# Fitting a minibinder to a PemK/MazF family toxin

An isoleucine stands between an aspartate and a leucine in one loop of the target, a type II toxin-antitoxin system toxin of the PemK/MazF family from Actinomycetota. This loop, the strand after it and the C-terminal helix formed the site for a helical minibinder of 91 residues. All structures and binding outcomes here were computed, and none was backed by experiment.

Target sequence: MKRGEIWSYVPQGSPRKRTVLIVSANGVNDSTRRWFYAVEIVDSDPQDILSVRMSTQSWISGTSLTRVLRDWLTEPVGSVSEDIMDAVAAALRAALSL

Starting binder: SALARRIERQLAGFSPSQALNALQVAVAQPEYVSEALIVFDILERRLRRSRFFGTLLSLKREKRGGNEAPRRASVLRQLRRLTRRVKAAEQ

The two are predicted to dock like this:
Amino acid sequence: MKRGEIWSYVPQGSPRKRTVLIVSANGVNDSTRRWFYAVEIVDSDPQDILSVRMSTQSWISGTSLTRVLRDWLTEPVGSVSEDIMDAVAAALRAALSL
Amino acid sequence: SALARRIERQLAGFSPSQALNALQVAVAQPEYVSEALIVFDILERRLRRSRFFGTLLSLKREKRGGNEAPRRASVLRQLRRLTRRVKAAEQ
Repeated sequence: MKRGEIWSYVPQGSPRKRTVLIVSANGVNDSTRRWFYAVEIVDSDPQDILSVRMSTQSWISGTSLTRVLRDWLTEPVGSVSEDIMDAVAAALRAALSL
Repeated sequence: SALARRIERQLAGFSPSQALNALQVAVAQPEYVSEALIVFDILERRLRRSRFFGTLLSLKREKRGGNEAPRRASVLRQLRRLTRRVKAAEQ
């Protein structure tokens, strides 16, 4: 898993597959840590100034930062452009006051 | 408008630096030009009453085209200028 990659995320015991964007630094992602950080990709417009549109049908929620367990990431889906990652970074800076 | 009221609520309590980051999110997305302009107007209004009023007024008086593409380019220029001014004021 690398920063900017999109993965399918299926928590143990959950019937629902989620799609997440990895936002933690590659130093964390490449470590032995079991947890790292992602934001959720959703298929309904959040109508939030801190959201980032990926496509006509998908958005990245800049307020959905969560820890993800490495073992529950099931398969890669794709990646986002550097321009989208810059917008996501700005959304996280605003949301977290960084 | 309803959009402007929603964005005002979403930016309530934001510092100038947080509002600039929100503007950067909107400006990065061509579909969000209206939102970018609303965020810019909100930030300009809030900073107008600061000791940087003269600087913000000069940015507002810049002539802008009537279509969305030229206005987006102008907003990007003003974002860079505002970023420098906010960093100077807060650091």

Each step mutated the running best, initially the starting binder, and was judged against it.

## The binder's loop and second helix

Step 1 put leucine in place of the binder's Tyr32, and the predicted interface became much weaker. The tyrosine had hydrogen-bonded to the target's Trp59, which a leucine side chain cannot do. The variant could not be placed reliably on the target, so the cause remained uncertain.

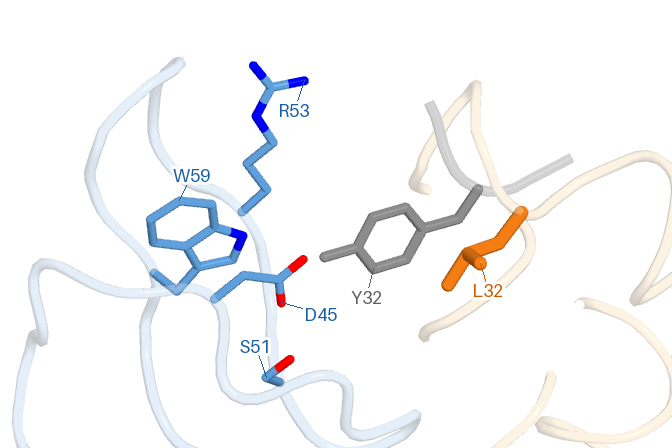
Leucine in place of Tyr32 near the target's Ser51, Arg53 and Trp59, with the old side chain gray, the new one orange and target residues blue. Each close-up shows one of several predicted models, with close polar atoms joined by dashes; some don't hold up in repeat predictions, and the text doesn't count them.

Step 2 combined lysine in place of Arg6, isoleucine in place of Ala22 and leucine in place of Glu31, and predicted binding went down. The binder's Ile22 pressed against the target's Ile49, Leu50 and Ala94, and Leu31 against its Arg53, all only grazed before. However, Lys6 lost the arginine's hold on the target's Gln47, and the binder's Gln18 lost its bond to the Ala94 backbone. No single mutation could be blamed.

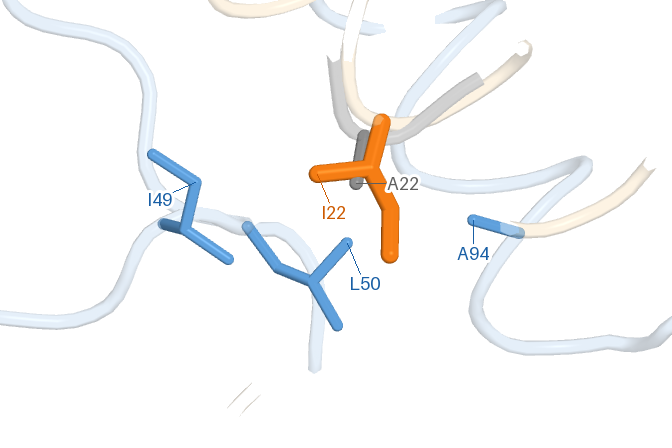
Isoleucine in place of Ala22, with the target's Ile49, Leu50 and Ala94.

In step 3, the variant with valine in place of Asn21 lost heavily on predicted affinity. On the binder's second helix, the asparagine had rested against the target's Ala90 and Ala94 and hydrogen-bonded to its Arg93. Valine lacks the amide and is less suited to helices. Either might have mattered, but no dependable model of the complex emerged.

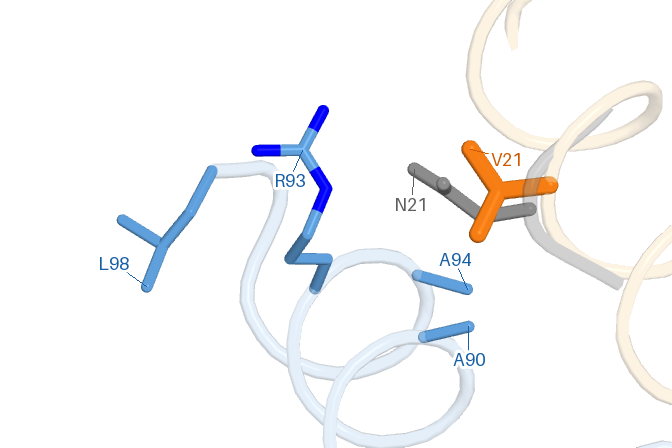
Valine in place of Asn21, with the target's Ala90, Arg93, Ala94 and Leu98.

With arginine in place of Tyr32, step 4 made the modelled interface stronger and gave a new running best. The bond to the target's Trp59 gave way to hydrogen bonds with the backbone of its Ile49 and Ser51. Arginine is long and rich in donors, which probably suited the backbone carbonyls there.

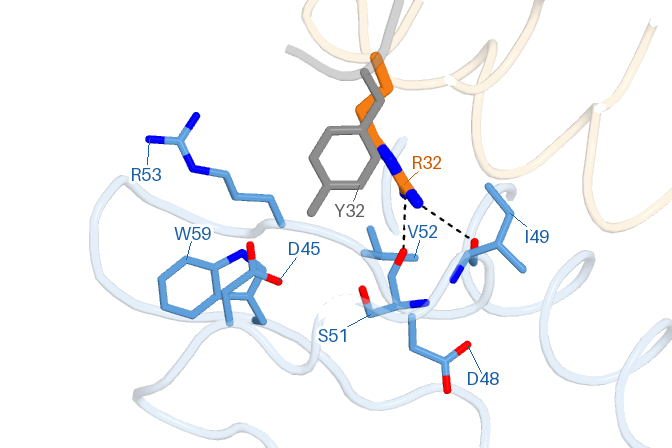
Arginine in place of Tyr32, with the target's Ile49, Ser51 and Trp59.

When step 5 put tryptophan in place of Ala22, predicted binding fell sharply. The alanine had sat just within reach of the target's Ile49, Leu50 and Ala94. An indole ring may have been too large for that gap, though the resulting structure was too uncertain to show it.

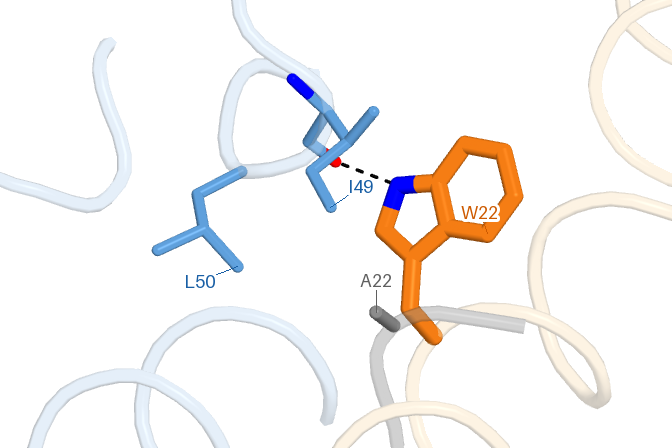
Tryptophan in place of Ala22, with the target's Ile49 and Leu50.

Step 6, valine in place of Ala22, trailed the running best by far on predicted affinity. Valine did nestle against the target's Ile49 and Leu50, but the binder's Phe14 left Leu50, and its Gln18 exchanged the Ala94 backbone bond for one to Ser97. As with isoleucine, added bulk seemed to gain local contact while displacing neighbours.

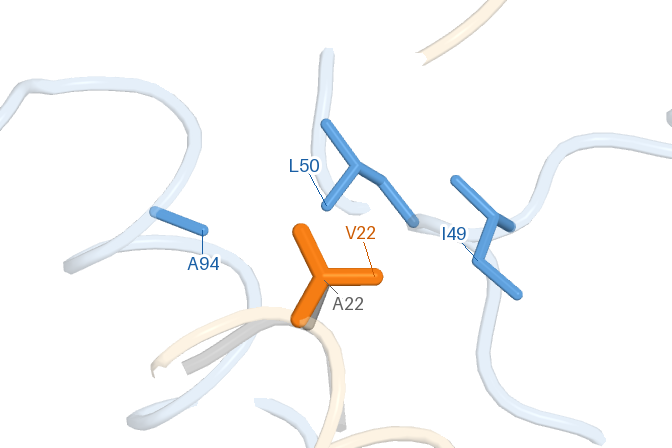
Valine in place of Ala22, with the target's Ile49, Leu50 and Ala94.

## Around the target's Gln47 to Leu50 loop

Step 7 tried lysine in place of Arg6 alone, and the computed interface became weaker. From the binder's first helix, arginine had lain along the target's Gln47 and bonded to its backbone, whereas lysine merely brushed it. Since the charge was unchanged, the reach and shape of the guanidinium group probably mattered.

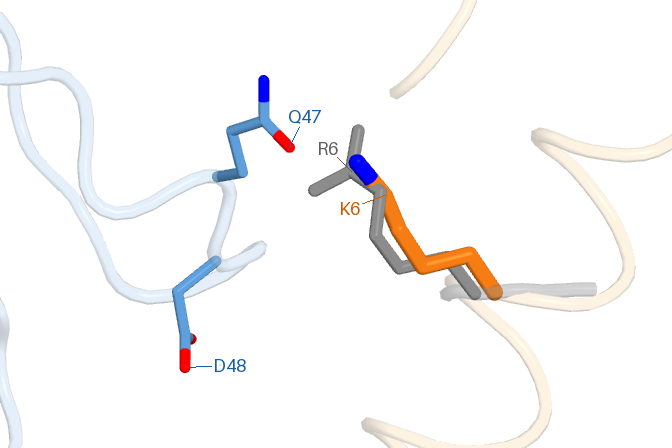
Lysine in place of Arg6, with the target's Gln47 and Asp48.

With glutamine in place of Glu35 in step 8, predicted binding rose greatly, and this became the running best. Both side chains, on the binder's third helix, only skimmed the target's Ile49. Elsewhere, the binder's Arg32 settled against Ile49, its Gln24 against Ala90, and its Gln29 bonded to the Ser51 backbone while easing off Arg53. Removing a negative charge near a hydrophobic side chain and the target's Asp48 may have helped.

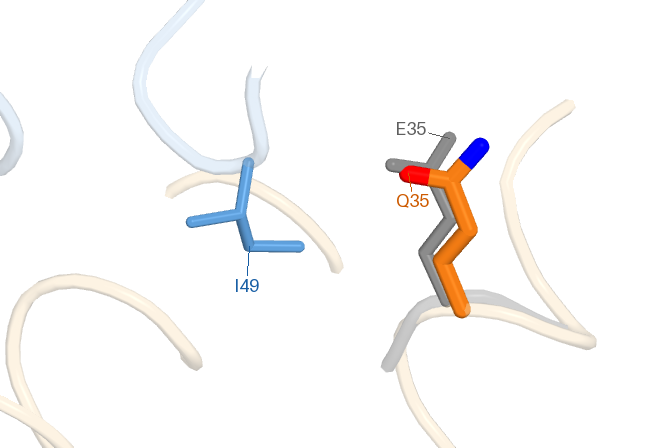
Glutamine in place of Glu35, with the target's Ile49.

In step 9, arginine in place of Gln10 roughly tied on predicted affinity and was not kept. The glutamine, on the binder's first helix, had bonded to the backbone of the target's Gln47 and Ile49. Arginine instead formed a salt bridge with Asp48 and touched Leu50, which the binder's Phe14 left. Gains and losses apparently cancelled.

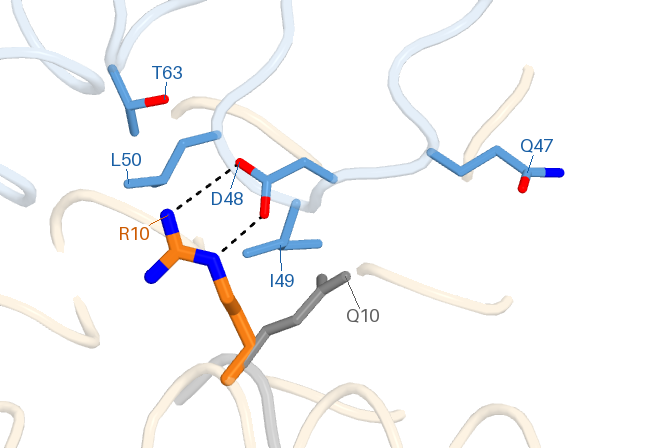
Arginine in place of Gln10, with the target's Gln47, Asp48, Ile49 and Leu50.

## Where the target's loop, strand and helix meet

Step 10 placed alanine at the binder's Val25, and the predicted interface became far weaker. Valine had spanned the target's Leu50, Ala90 and Ala91, but alanine reached only the helical alanines. The binder also lost Arg32's bond to the Ile49 backbone and Arg80's salt bridge to the target's Asp86. Valine's bulk seemed to tie the target's loop and helix into one binding surface.

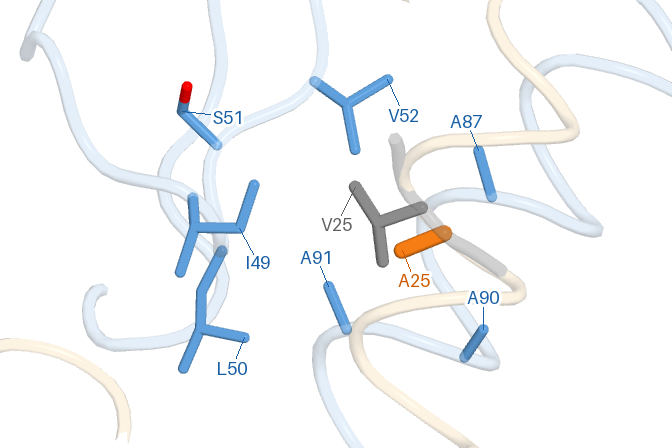
Alanine in place of Val25, with the target's Leu50, Ala90 and Ala91.

With asparagine in place of Gln29 in step 11, computed binding dropped steeply. From the binder's loop, glutamine had bonded to the backbone of the target's Ser51 and Arg53 and lain against Val52. Asparagine only leaned on Arg53. Being one methylene shorter, it presumably could not bring its amide to the strand.

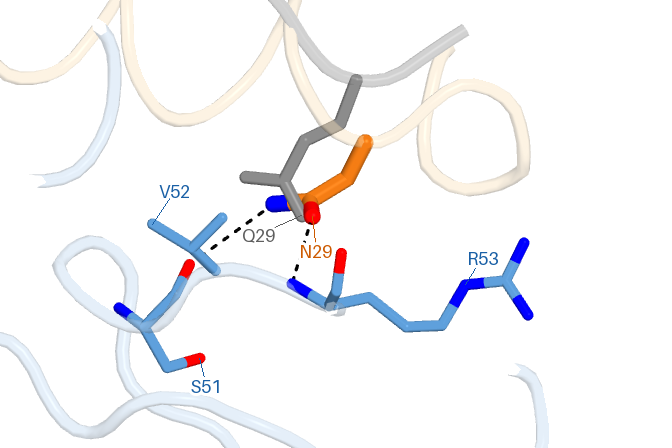
Asparagine in place of Gln29, with the target's Ser51, Val52 and Arg53.

The step 12 variant, histidine in place of Arg32, lost by a wide margin on predicted affinity. In the running best, arginine bonded to the backbone of the target's Asp48, Ile49 and Ser51 and lay against Ile49. Histidine only grazed Arg53, and the binder's Val25 and Gln29 lost hold of Leu50 and Ser51, respectively. The ring probably lacked the necessary reach.

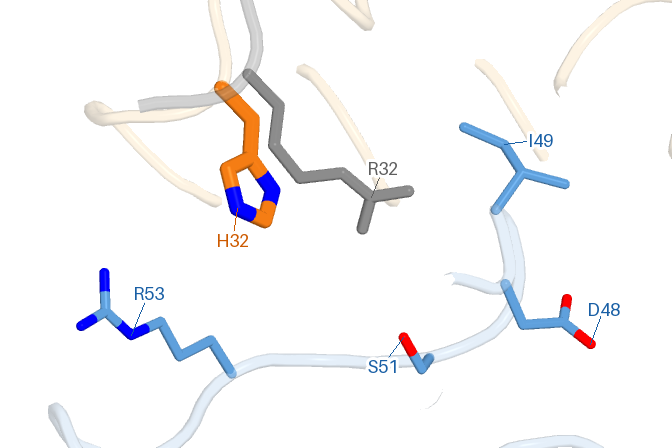
Histidine in place of Arg32, with the target's Asp48, Ile49, Ser51 and Arg53.

Step 13 introduced tyrosine in place of Ile7, and the modelled interface became much weaker. The ring, on the binder's first helix, met the target's Ile49 more fully than isoleucine had. Yet the binder's Arg32 lost its packing and backbone bond with Ile49, and its Arg80 parted from Asp86. The larger residue may have crowded this loop.

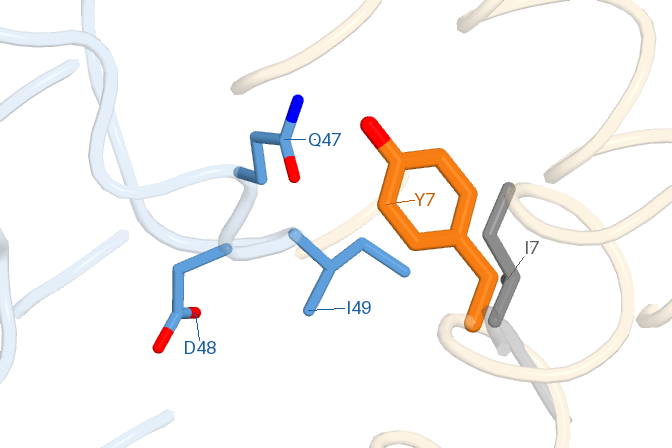
Tyrosine in place of Ile7, with the target's Gln47, Asp48 and Ile49.

When step 14 put leucine in place of Arg32, predicted binding went far down. Leucine replaced none of the backbone bonds and made no lasting contact with the target, while the binder's Phe14 and Val25 both left the target's Leu50. Together, the tyrosine, histidine and leucine results suggested that this position needed a long hydrogen-bond donor.

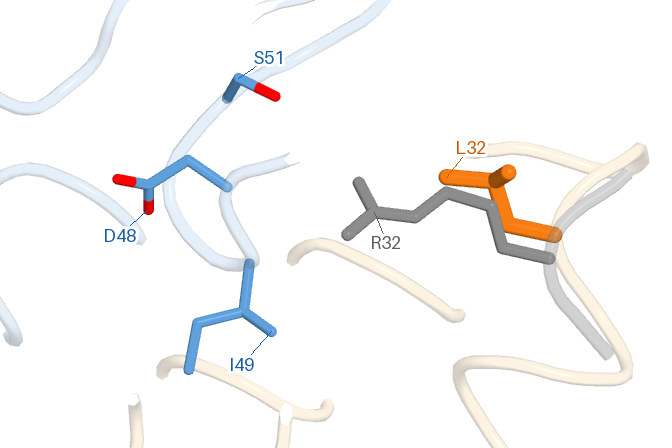
Leucine in place of Arg32, with the target's Asp48, Ile49 and Ser51.

## The rim of the interface

In step 15, lysine in place of Arg80 fell far behind on predicted affinity. The arginine, on the binder's fifth helix, had formed a salt bridge with the target's Asp86, but lysine found no stable partner. The binder's Lys87 also lost its bond to the target's Ser97 backbone. Arginine's forked end may have held the carboxylate better.

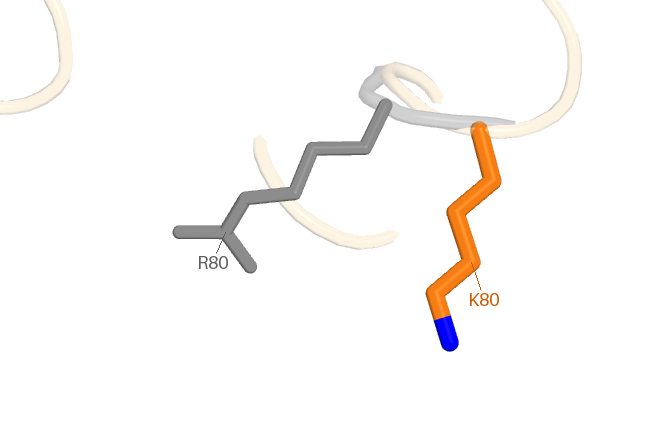
Lysine in place of Arg80, with the old binder overlaid on the new pose and no target residue near enough to draw.

With methionine in place of Val39, step 16 left the predicted interface about as strong as before, and the valine stayed. Methionine gave up this third-helix position's contact with the target's Ile49. The binder's Gln10 and Leu11 moved onto Ile49, perhaps compensating, although its Phe14 and Val25 left Leu50.

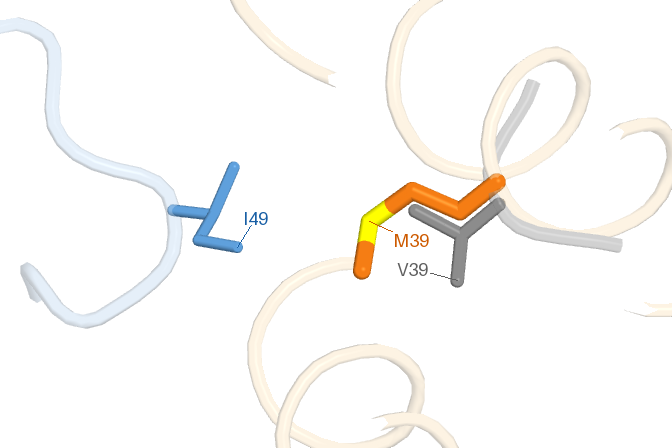
Methionine in place of Val39, with the target's Ile49.

Step 17 combined isoleucine in place of Gln24, alanine in place of Gln35 and lysine in place of Gly65, and predicted binding went up, giving a new running best. The binder's Ile24 kept the contact with the target's Ala90 but gave up the hydrogen bond to Arg93. Ala35 still only skimmed Ile49, Lys65 stayed clear of the target, and the binder's Arg32 lost its Ile49 backbone bond. The contacts did not explain the gain, and no mutation could be credited alone.

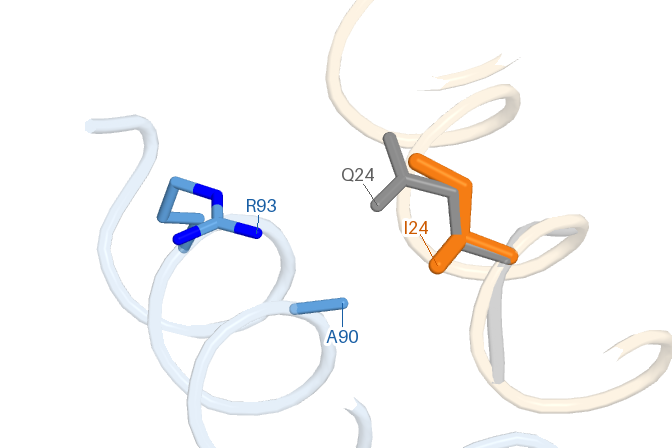
Isoleucine in place of Gln24, with the target's Ala90 and Arg93.

## The whole interface

The step 17 design was the best overall, with a confidently modelled interface and far stronger predicted binding than the start. It carried Ile24, Arg32, Ala35 and Lys65.

Final binder: SALARRIERQLAGFSPSQALNALIVAVAQPERVSAALIVFDILERRLRRSRFFGTLLSLKREKRKGNEAPRRASVLRQLRRLTRRVKAAEQ

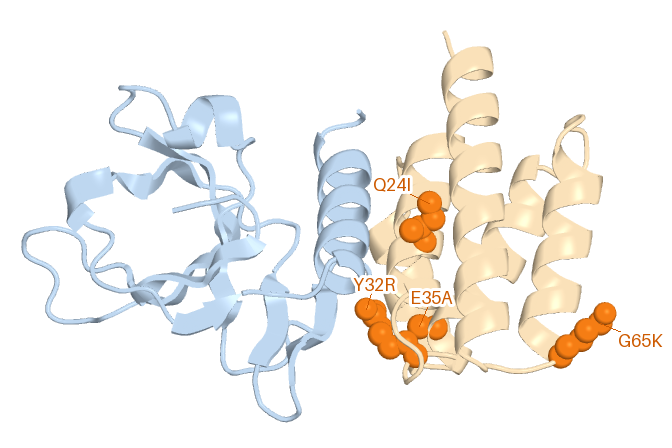
The final complex, with the target pale blue, the binder pale orange and side chains that differ from the start as orange spheres.

The predictions favored long polar side chains reaching the target's backbone: binder Arg6 at Gln47, Gln29 at Ser51 and Arg53, and Arg32 at Asp48 and Ser51. Along the target's helix, they favored the binder's Asn21 beside Arg93 and its Arg80 opposite Asp86. Around the target's Ile49 and Leu50, they preferred closely fitted residues, namely valine at binder position 25, alanine at 22, isoleucine at 7 and an uncharged side chain at 35. Positions 10 and 39 each tolerated the alternative tried.

The predictions argued against swapping the contacting arginines for lysine, shortening side chains at binder positions 25, 29 and 32, and adding bulk at 7 or 22, where extra contact came at the expense of neighbouring interactions.